Reshaping a minibinder against a restriction endonuclease

A tryptophan sits on one helix of the target, a restriction endonuclease, near two valines and an alanine and with polar loops close by. An 80-residue minibinder meets this site with its third and fourth helices. All structures and outcomes here come from computation, and none has been measured.

Target sequence: MHKMTKATAIPQSVKVVVWARDNHQCVICGSPAGAPVAHVVRRSQGGKGIEQNIVTLCPLCHRLYDEGPLRDRERIYVRLVTHMKAFYPDWNREDMIYRKGAISC

Starting binder sequence: NKEQEELEEALESFDAKKYRKALRKVFKKRGKEEAYNIIMRAMEAAHERIRERGGEAEMRREKRSFYEVLKEVVEEAEAQ

The two are predicted to dock like this:
């Protein structure tokens, strides 16, 4: 398994915690159809599968965030970051990204 | 299954102490892999029933305490 694939995959331990954090609801629209499988920083951009980067979205909001117009994606991003900062006050985008060869000394 | 039902009861009663006990029991009796599946199913079932009876406000009010208990127990289990 590639290190990036492993670092960006979402463990079950993360999914359960995220779902509880988000009250089993889509963070954007409140839908009970939300699932704890959306990356705030996209997996394709190296977004880690850690609780600080994973959020609960329903299928519609998830698709809009992944594939929607830039304006909508930017508006959703701001709301997601606001949500994350309520739980993780030191949240920042750079900490969410897997960096090949990064040294954590 | 008894462990899942106990979790659901704790969630539906909004009792964080009962939830902690039920969580620890699930991990002890079933192991981590099965425990996460059981916890996910219990949350889904309990939250659906709470929502059906109009309990969303209470669920939001208690959200932080249940989240903190779950995170504590998960961290304990992952440290094993």

Each round makes one or more swaps in the template, the best design so far, and is compared with it. Swaps are always in the binder.

What does K63A do to the starting design? It is predicted to improve binding, and it becomes the template. On helix 4, the lysine rests against the target's loop residue N23, which alanine only grazes, and the binder's L70 loses contact with the target's V17. No new contact explains the gain, though a long, flexible side chain may simply be costly to hold here.

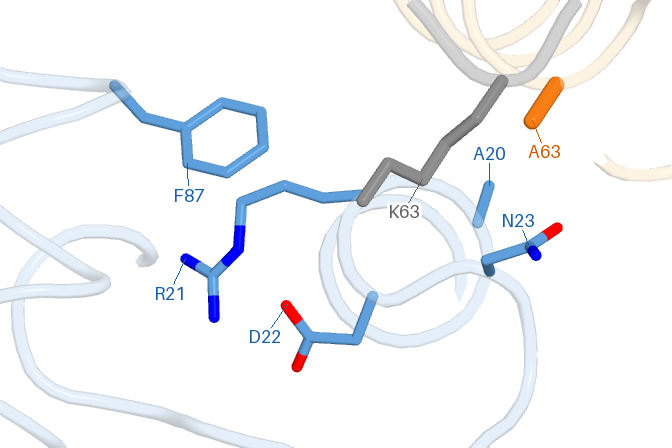
K63A near the target's R21 and N23, with the old side chain gray, the new one orange and target residues blue. Throughout, dashed lines are the polar contacts of just the one model drawn; only those that persist from model to model count as bonds in the text.

How does N37Q + H47K + Y67V fare? It is predicted to impair binding, so the template stays. On helix 3, Q37 loses the asparagine's hydrogen bond to the target's Q12, while K47 bonds to the backbone of the target's N23 and H24. On helix 4, valine keeps the tyrosine's contacts with the target's A20 and R21 but misses V17 and the hydrogen bond to E51. The blame cannot be divided among the swaps.

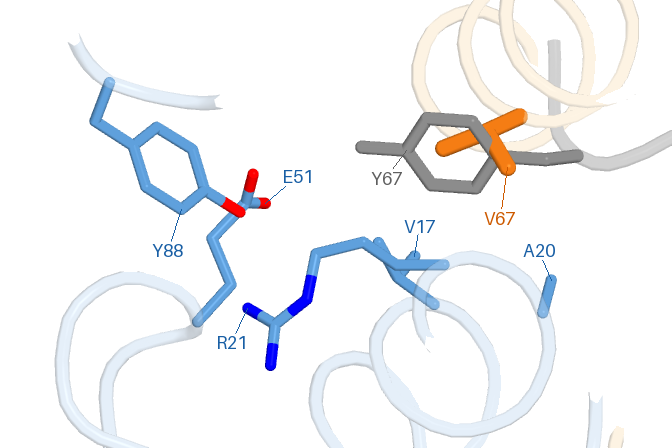
Y67V with the target's V17, A20, R21, E51 and Y88.

What follows from E68L? Binding is predicted to improve, and the leucine is carried forward. Neither side chain at this helix 4 position makes lasting contact with the target, and the binder's H47 even loses a hydrogen bond to the target's H24. The contacts leave the gain unexplained, although leucine might steady the binder's own helix.

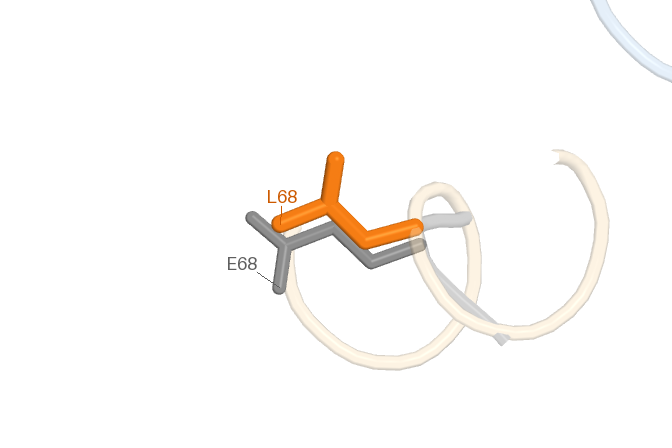
E68L, with no target residue close enough to draw.

What about K29E + R60K + S65E? Predicted binding is about the same, and the swaps are dropped. Positions 29, on helix 2, and 65, on helix 4, have no stable contact with the target before or after. Lysine at 60 brushes the target's N23 as lightly as arginine does.

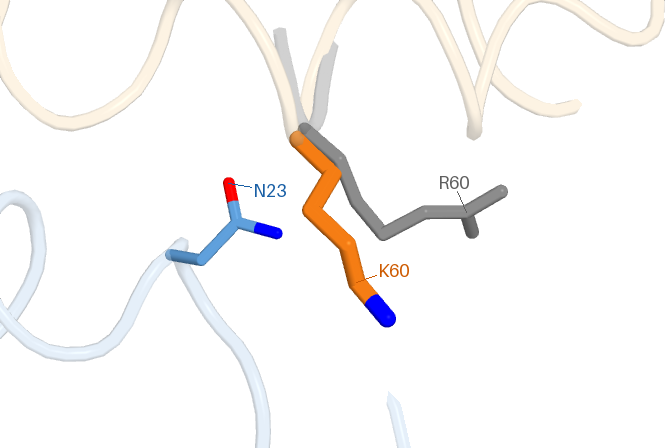
R60K beside the target's N23.

What happens with Y67D? It is predicted to impair binding severely and is discarded. In this template the tyrosine lies against the target's V17, A20, R21 and F87, whereas aspartate reaches only A20. The binder's I39 and M43 also lose the target's V16. A short, charged side chain probably cannot fill the largely nonpolar space that the ring covers.

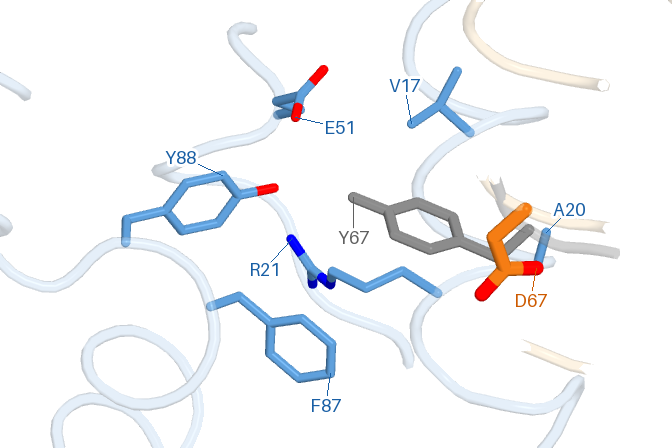
Y67D among the target's V17, A20, R21, E51, F87 and Y88.

Where does L70F lead? The swap is predicted to impair binding greatly, so leucine stays. From helix 4, leucine touches the target's V16. With phenylalanine, no reliable bound arrangement emerges, so there are no new contacts to inspect. The ring may be too bulky to fit against the target's helix.

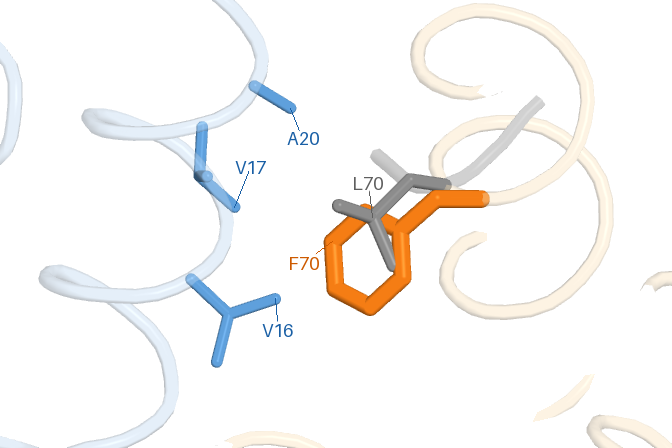
L70F facing the target's V16, V17 and A20.

Does E52A make a difference? Predicted binding hardly moves, and the template is unchanged. Neither glutamate nor alanine at this helix 3 position engages the target. The binder's H47 regains its hydrogen bond to the target's H24, with no evident benefit.

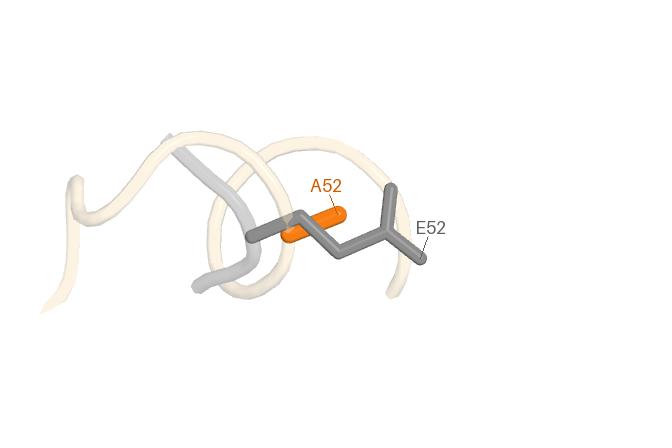
E52A, with no target residue within drawing range.

How does Y36K turn out? It is predicted to impair binding sharply and is set aside. On helix 3, the tyrosine covers the target's Q12, S13 and V16. Lysine keeps the two polar partners but loses the valine, as does the binder's I39. A thin chain with a charged tip is probably a poorer cover for V16 than a broad ring.

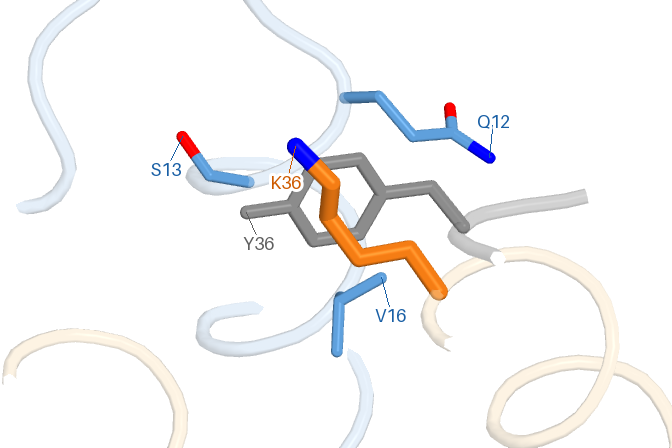
Y36K against the target's Q12, S13 and V16.

What comes of E44T + H47S + L70T? Together they are predicted to improve binding, and all three enter the template. On helix 3, threonine 44 hydrogen-bonds to the target's W19, which glutamate only leans on, and serine 47 keeps the contact with the target's H24. Threonine 70 touches the target's A20 in place of V16. The binder's M40 trades the target's K15 for P36, its I39 loses V16, its M43 gains A20, and its R51 bonds to the backbone of H24. Smaller side chains may let the helices settle more snugly, but no one swap can claim the credit.

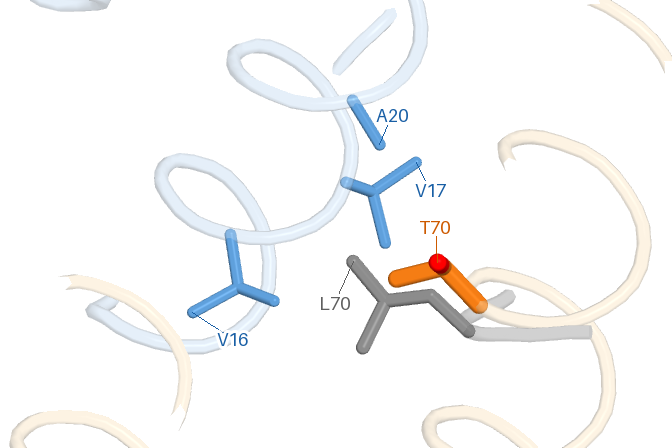
L70T alongside the target's V16, V17 and A20.

What is the effect of S47L + R51P + A63T? The set is predicted to impair binding heavily and is not kept. Leucine still touches the target's H24, and threonine adds a hydrogen bond to its N23. Proline, however, loses the arginine's backbone bond to the target's H24 and its contact with P32, and the binder's T44 no longer bonds to the target's W19. Proline may also distort helix 3, though its share of the loss is uncertain.

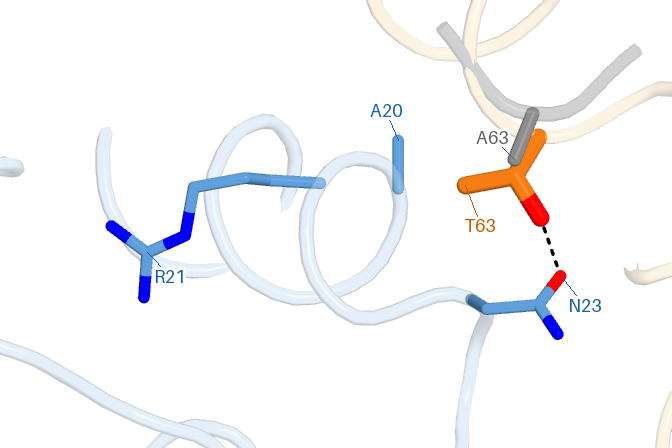
A63T next to the target's A20, R21 and N23.

How does M40L + M43Q + R60K compare? The prediction is essentially level, so the template stands. On helix 3, leucine 40 keeps the target's V16 and W19 and exchanges P36 for K15. Glutamine 43 loses packing on the target's V16 and A20 but hydrogen-bonds to the V16 backbone, while position 60 still just skims N23. The binder's I39 and T70 pick up V16, so gains and losses may cancel.

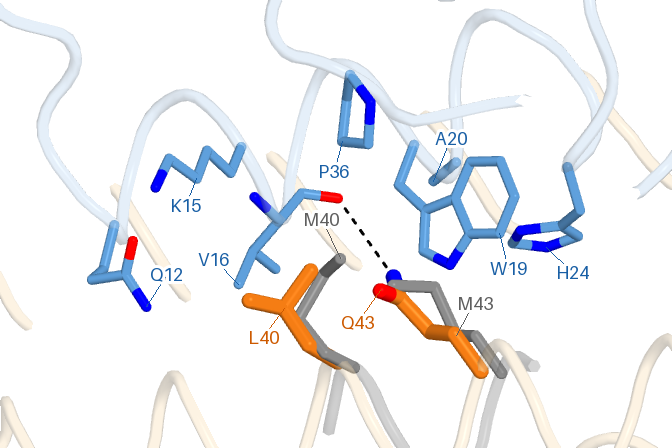
M43Q and M40L with the target's K15, V16, W19, A20, H24 and P36.

What does N37F + R51M + K71F bring? Binding is predicted to be greatly impaired, and none of the swaps is retained. F37 loses the hydrogen bond to the target's Q12. M51 touches the target's Q25 and P32 but makes no bond to the H24 backbone. On helix 4, F71 gives up the lysine's salt bridge to the target's E51 and its contact with V17. Each swap removes a polar link, and any of them could matter.

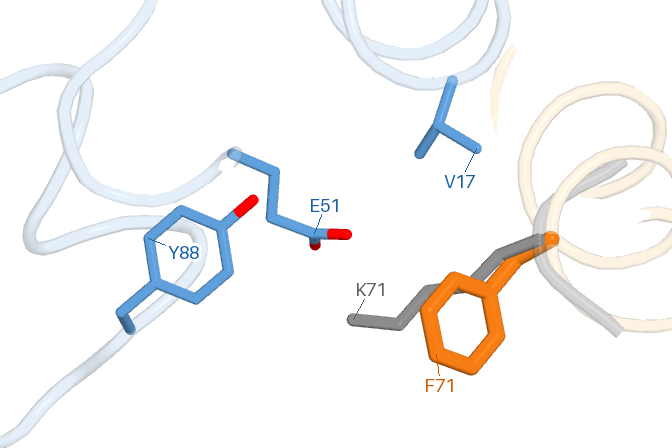
K71F near the target's V17, E51 and Y88.

What changes with E78R? Predicted binding stays much as it is, and glutamate remains. Both side chains touch the target's S13 from the end of helix 4, which suggests that this edge cares little about the sign of the charge.

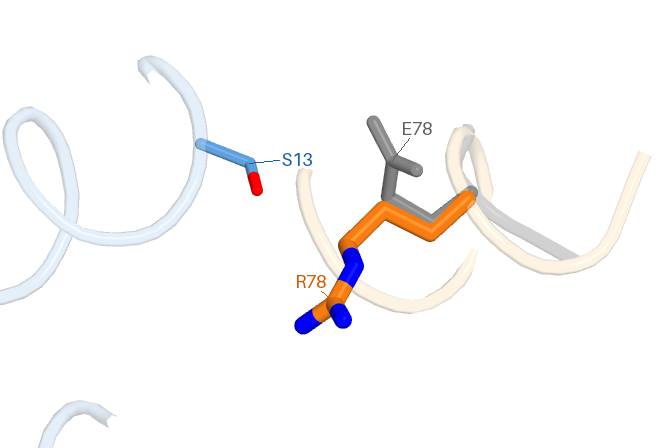
E78R beside the target's S13.

And Y36Q + R51H + R60H? This combination is predicted to impair binding severely and goes no further. Glutamine reaches the same three target residues as the tyrosine, though with less surface to offer. H51 loses the target's H24 backbone and P32 and only brushes Q25. H60 gains a hydrogen bond to the target's N23, which evidently does not offset the other changes.

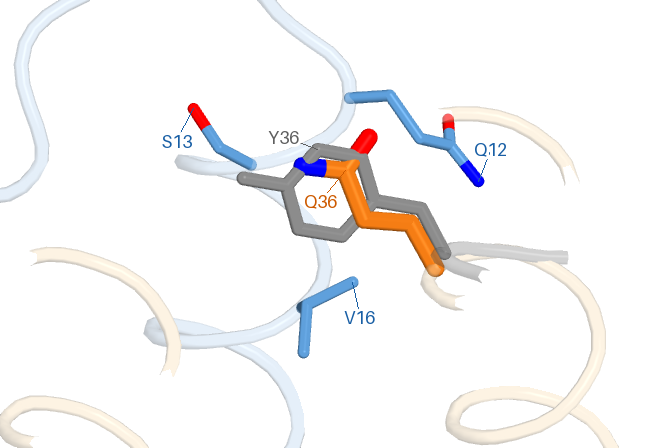
Y36Q with the target's Q12, S13 and V16.

What results from R51Y + A63I + E78L? The swaps are predicted to impair binding by a wide margin, so the template holds. Y51 also loses the arginine's partners and just grazes the target's Q25. I63 extends to the target's R21 as well as N23, and L78 stays on S13. The binder's M43 and K71 lose the target's V16 and V17, respectively. The missing arginine and crowding at 63 are both plausible causes.

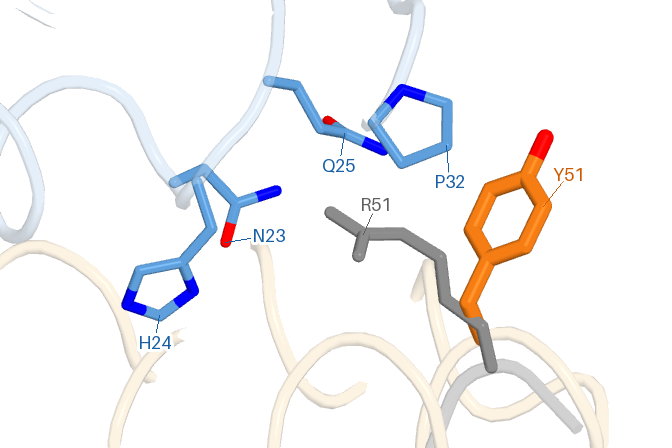
R51Y by the target's N23, H24, Q25 and P32.

How does I39E do? It is predicted to impair binding, and isoleucine is retained. On helix 3, glutamate presses on the target's V16, which isoleucine hardly reaches in this template. The binder's M43 loses that valine, and its Y67 loses a hydrogen bond to the target's E51, although other contacts form. Placing a charge against a nonpolar side chain probably costs more than the added contact returns.

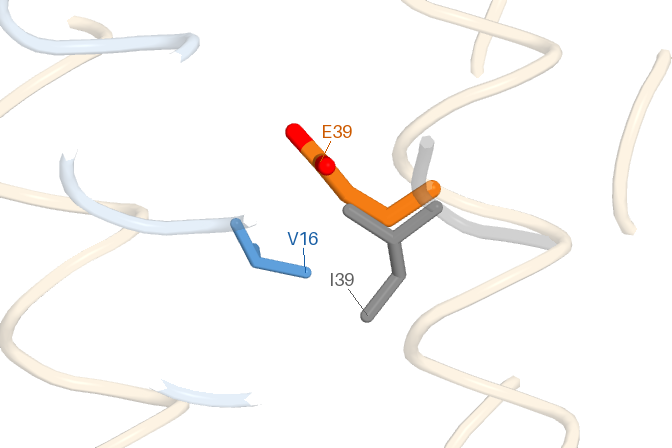
I39E facing the target's V16.

What happens under Y36W + M40G + R51L? Binding is predicted to be much impaired, and the swaps are dropped. Tryptophan keeps the tyrosine's three partners. Glycine abandons the target's V16 and P36 and scarcely meets W19, while L51 touches only the target's Q25. The binder's N37 and T44 also lose their hydrogen bonds. Glycine probably leaves a gap and loosens helix 3, but the effects cannot be separated.

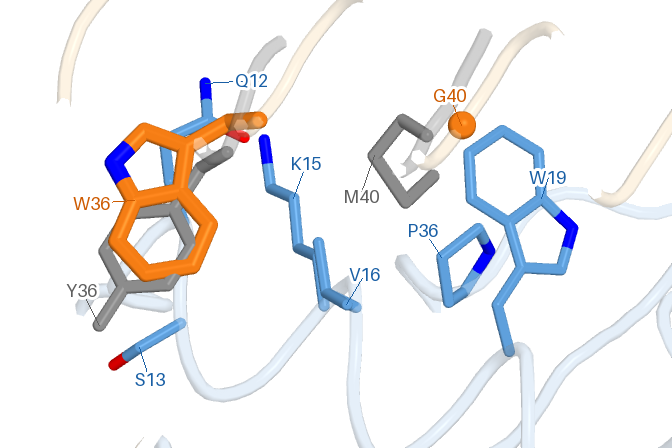
Y36W and M40G with the target's Q12, S13, V16, W19 and P36.

The best design overall carries E44T + H47S + K63A + E68L + L70T. It is predicted to improve binding greatly over the start, and its interface is modelled with confidence.

Final binder sequence: NKEQEELEEALESFDAKKYRKALRKVFKKRGKEEAYNIIMRAMTAASERIRERGGEAEMRREARSFYLVTKEVVEEAEAQ

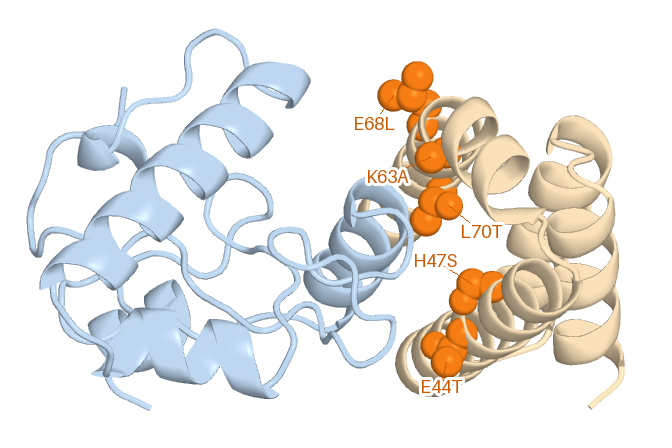
The whole final complex, with the target pale blue, the binder pale orange and side chains that differ from the start as orange spheres.

For this target, the predictions favor two binder tyrosines: Y36 over the target's Q12, S13 and V16, and Y67 against its V17, A20, R21 and F87, with hydrogen bonds to E51 and Y88. The binder's M40 and M43 cover the target's V16 and W19, and leucine and glutamine are tolerated there as a pair. Small residues are favored at binder position 63 and, as a group, at 44, 47 and 70. Leucine is favored at 68, outside the contact surface.

Polar links surround this core: the binder's N37 to the target's Q12, T44 to W19, K71 to E51, and R51 to the H24 backbone. Every design that replaces the binder's R51 is predicted to bind far worse, though always with other swaps present. The predictions argue against lysine at binder position 36, acidic residues at 39 or 67, and a bulky ring at 70, while leaving some freedom at 52 and 78.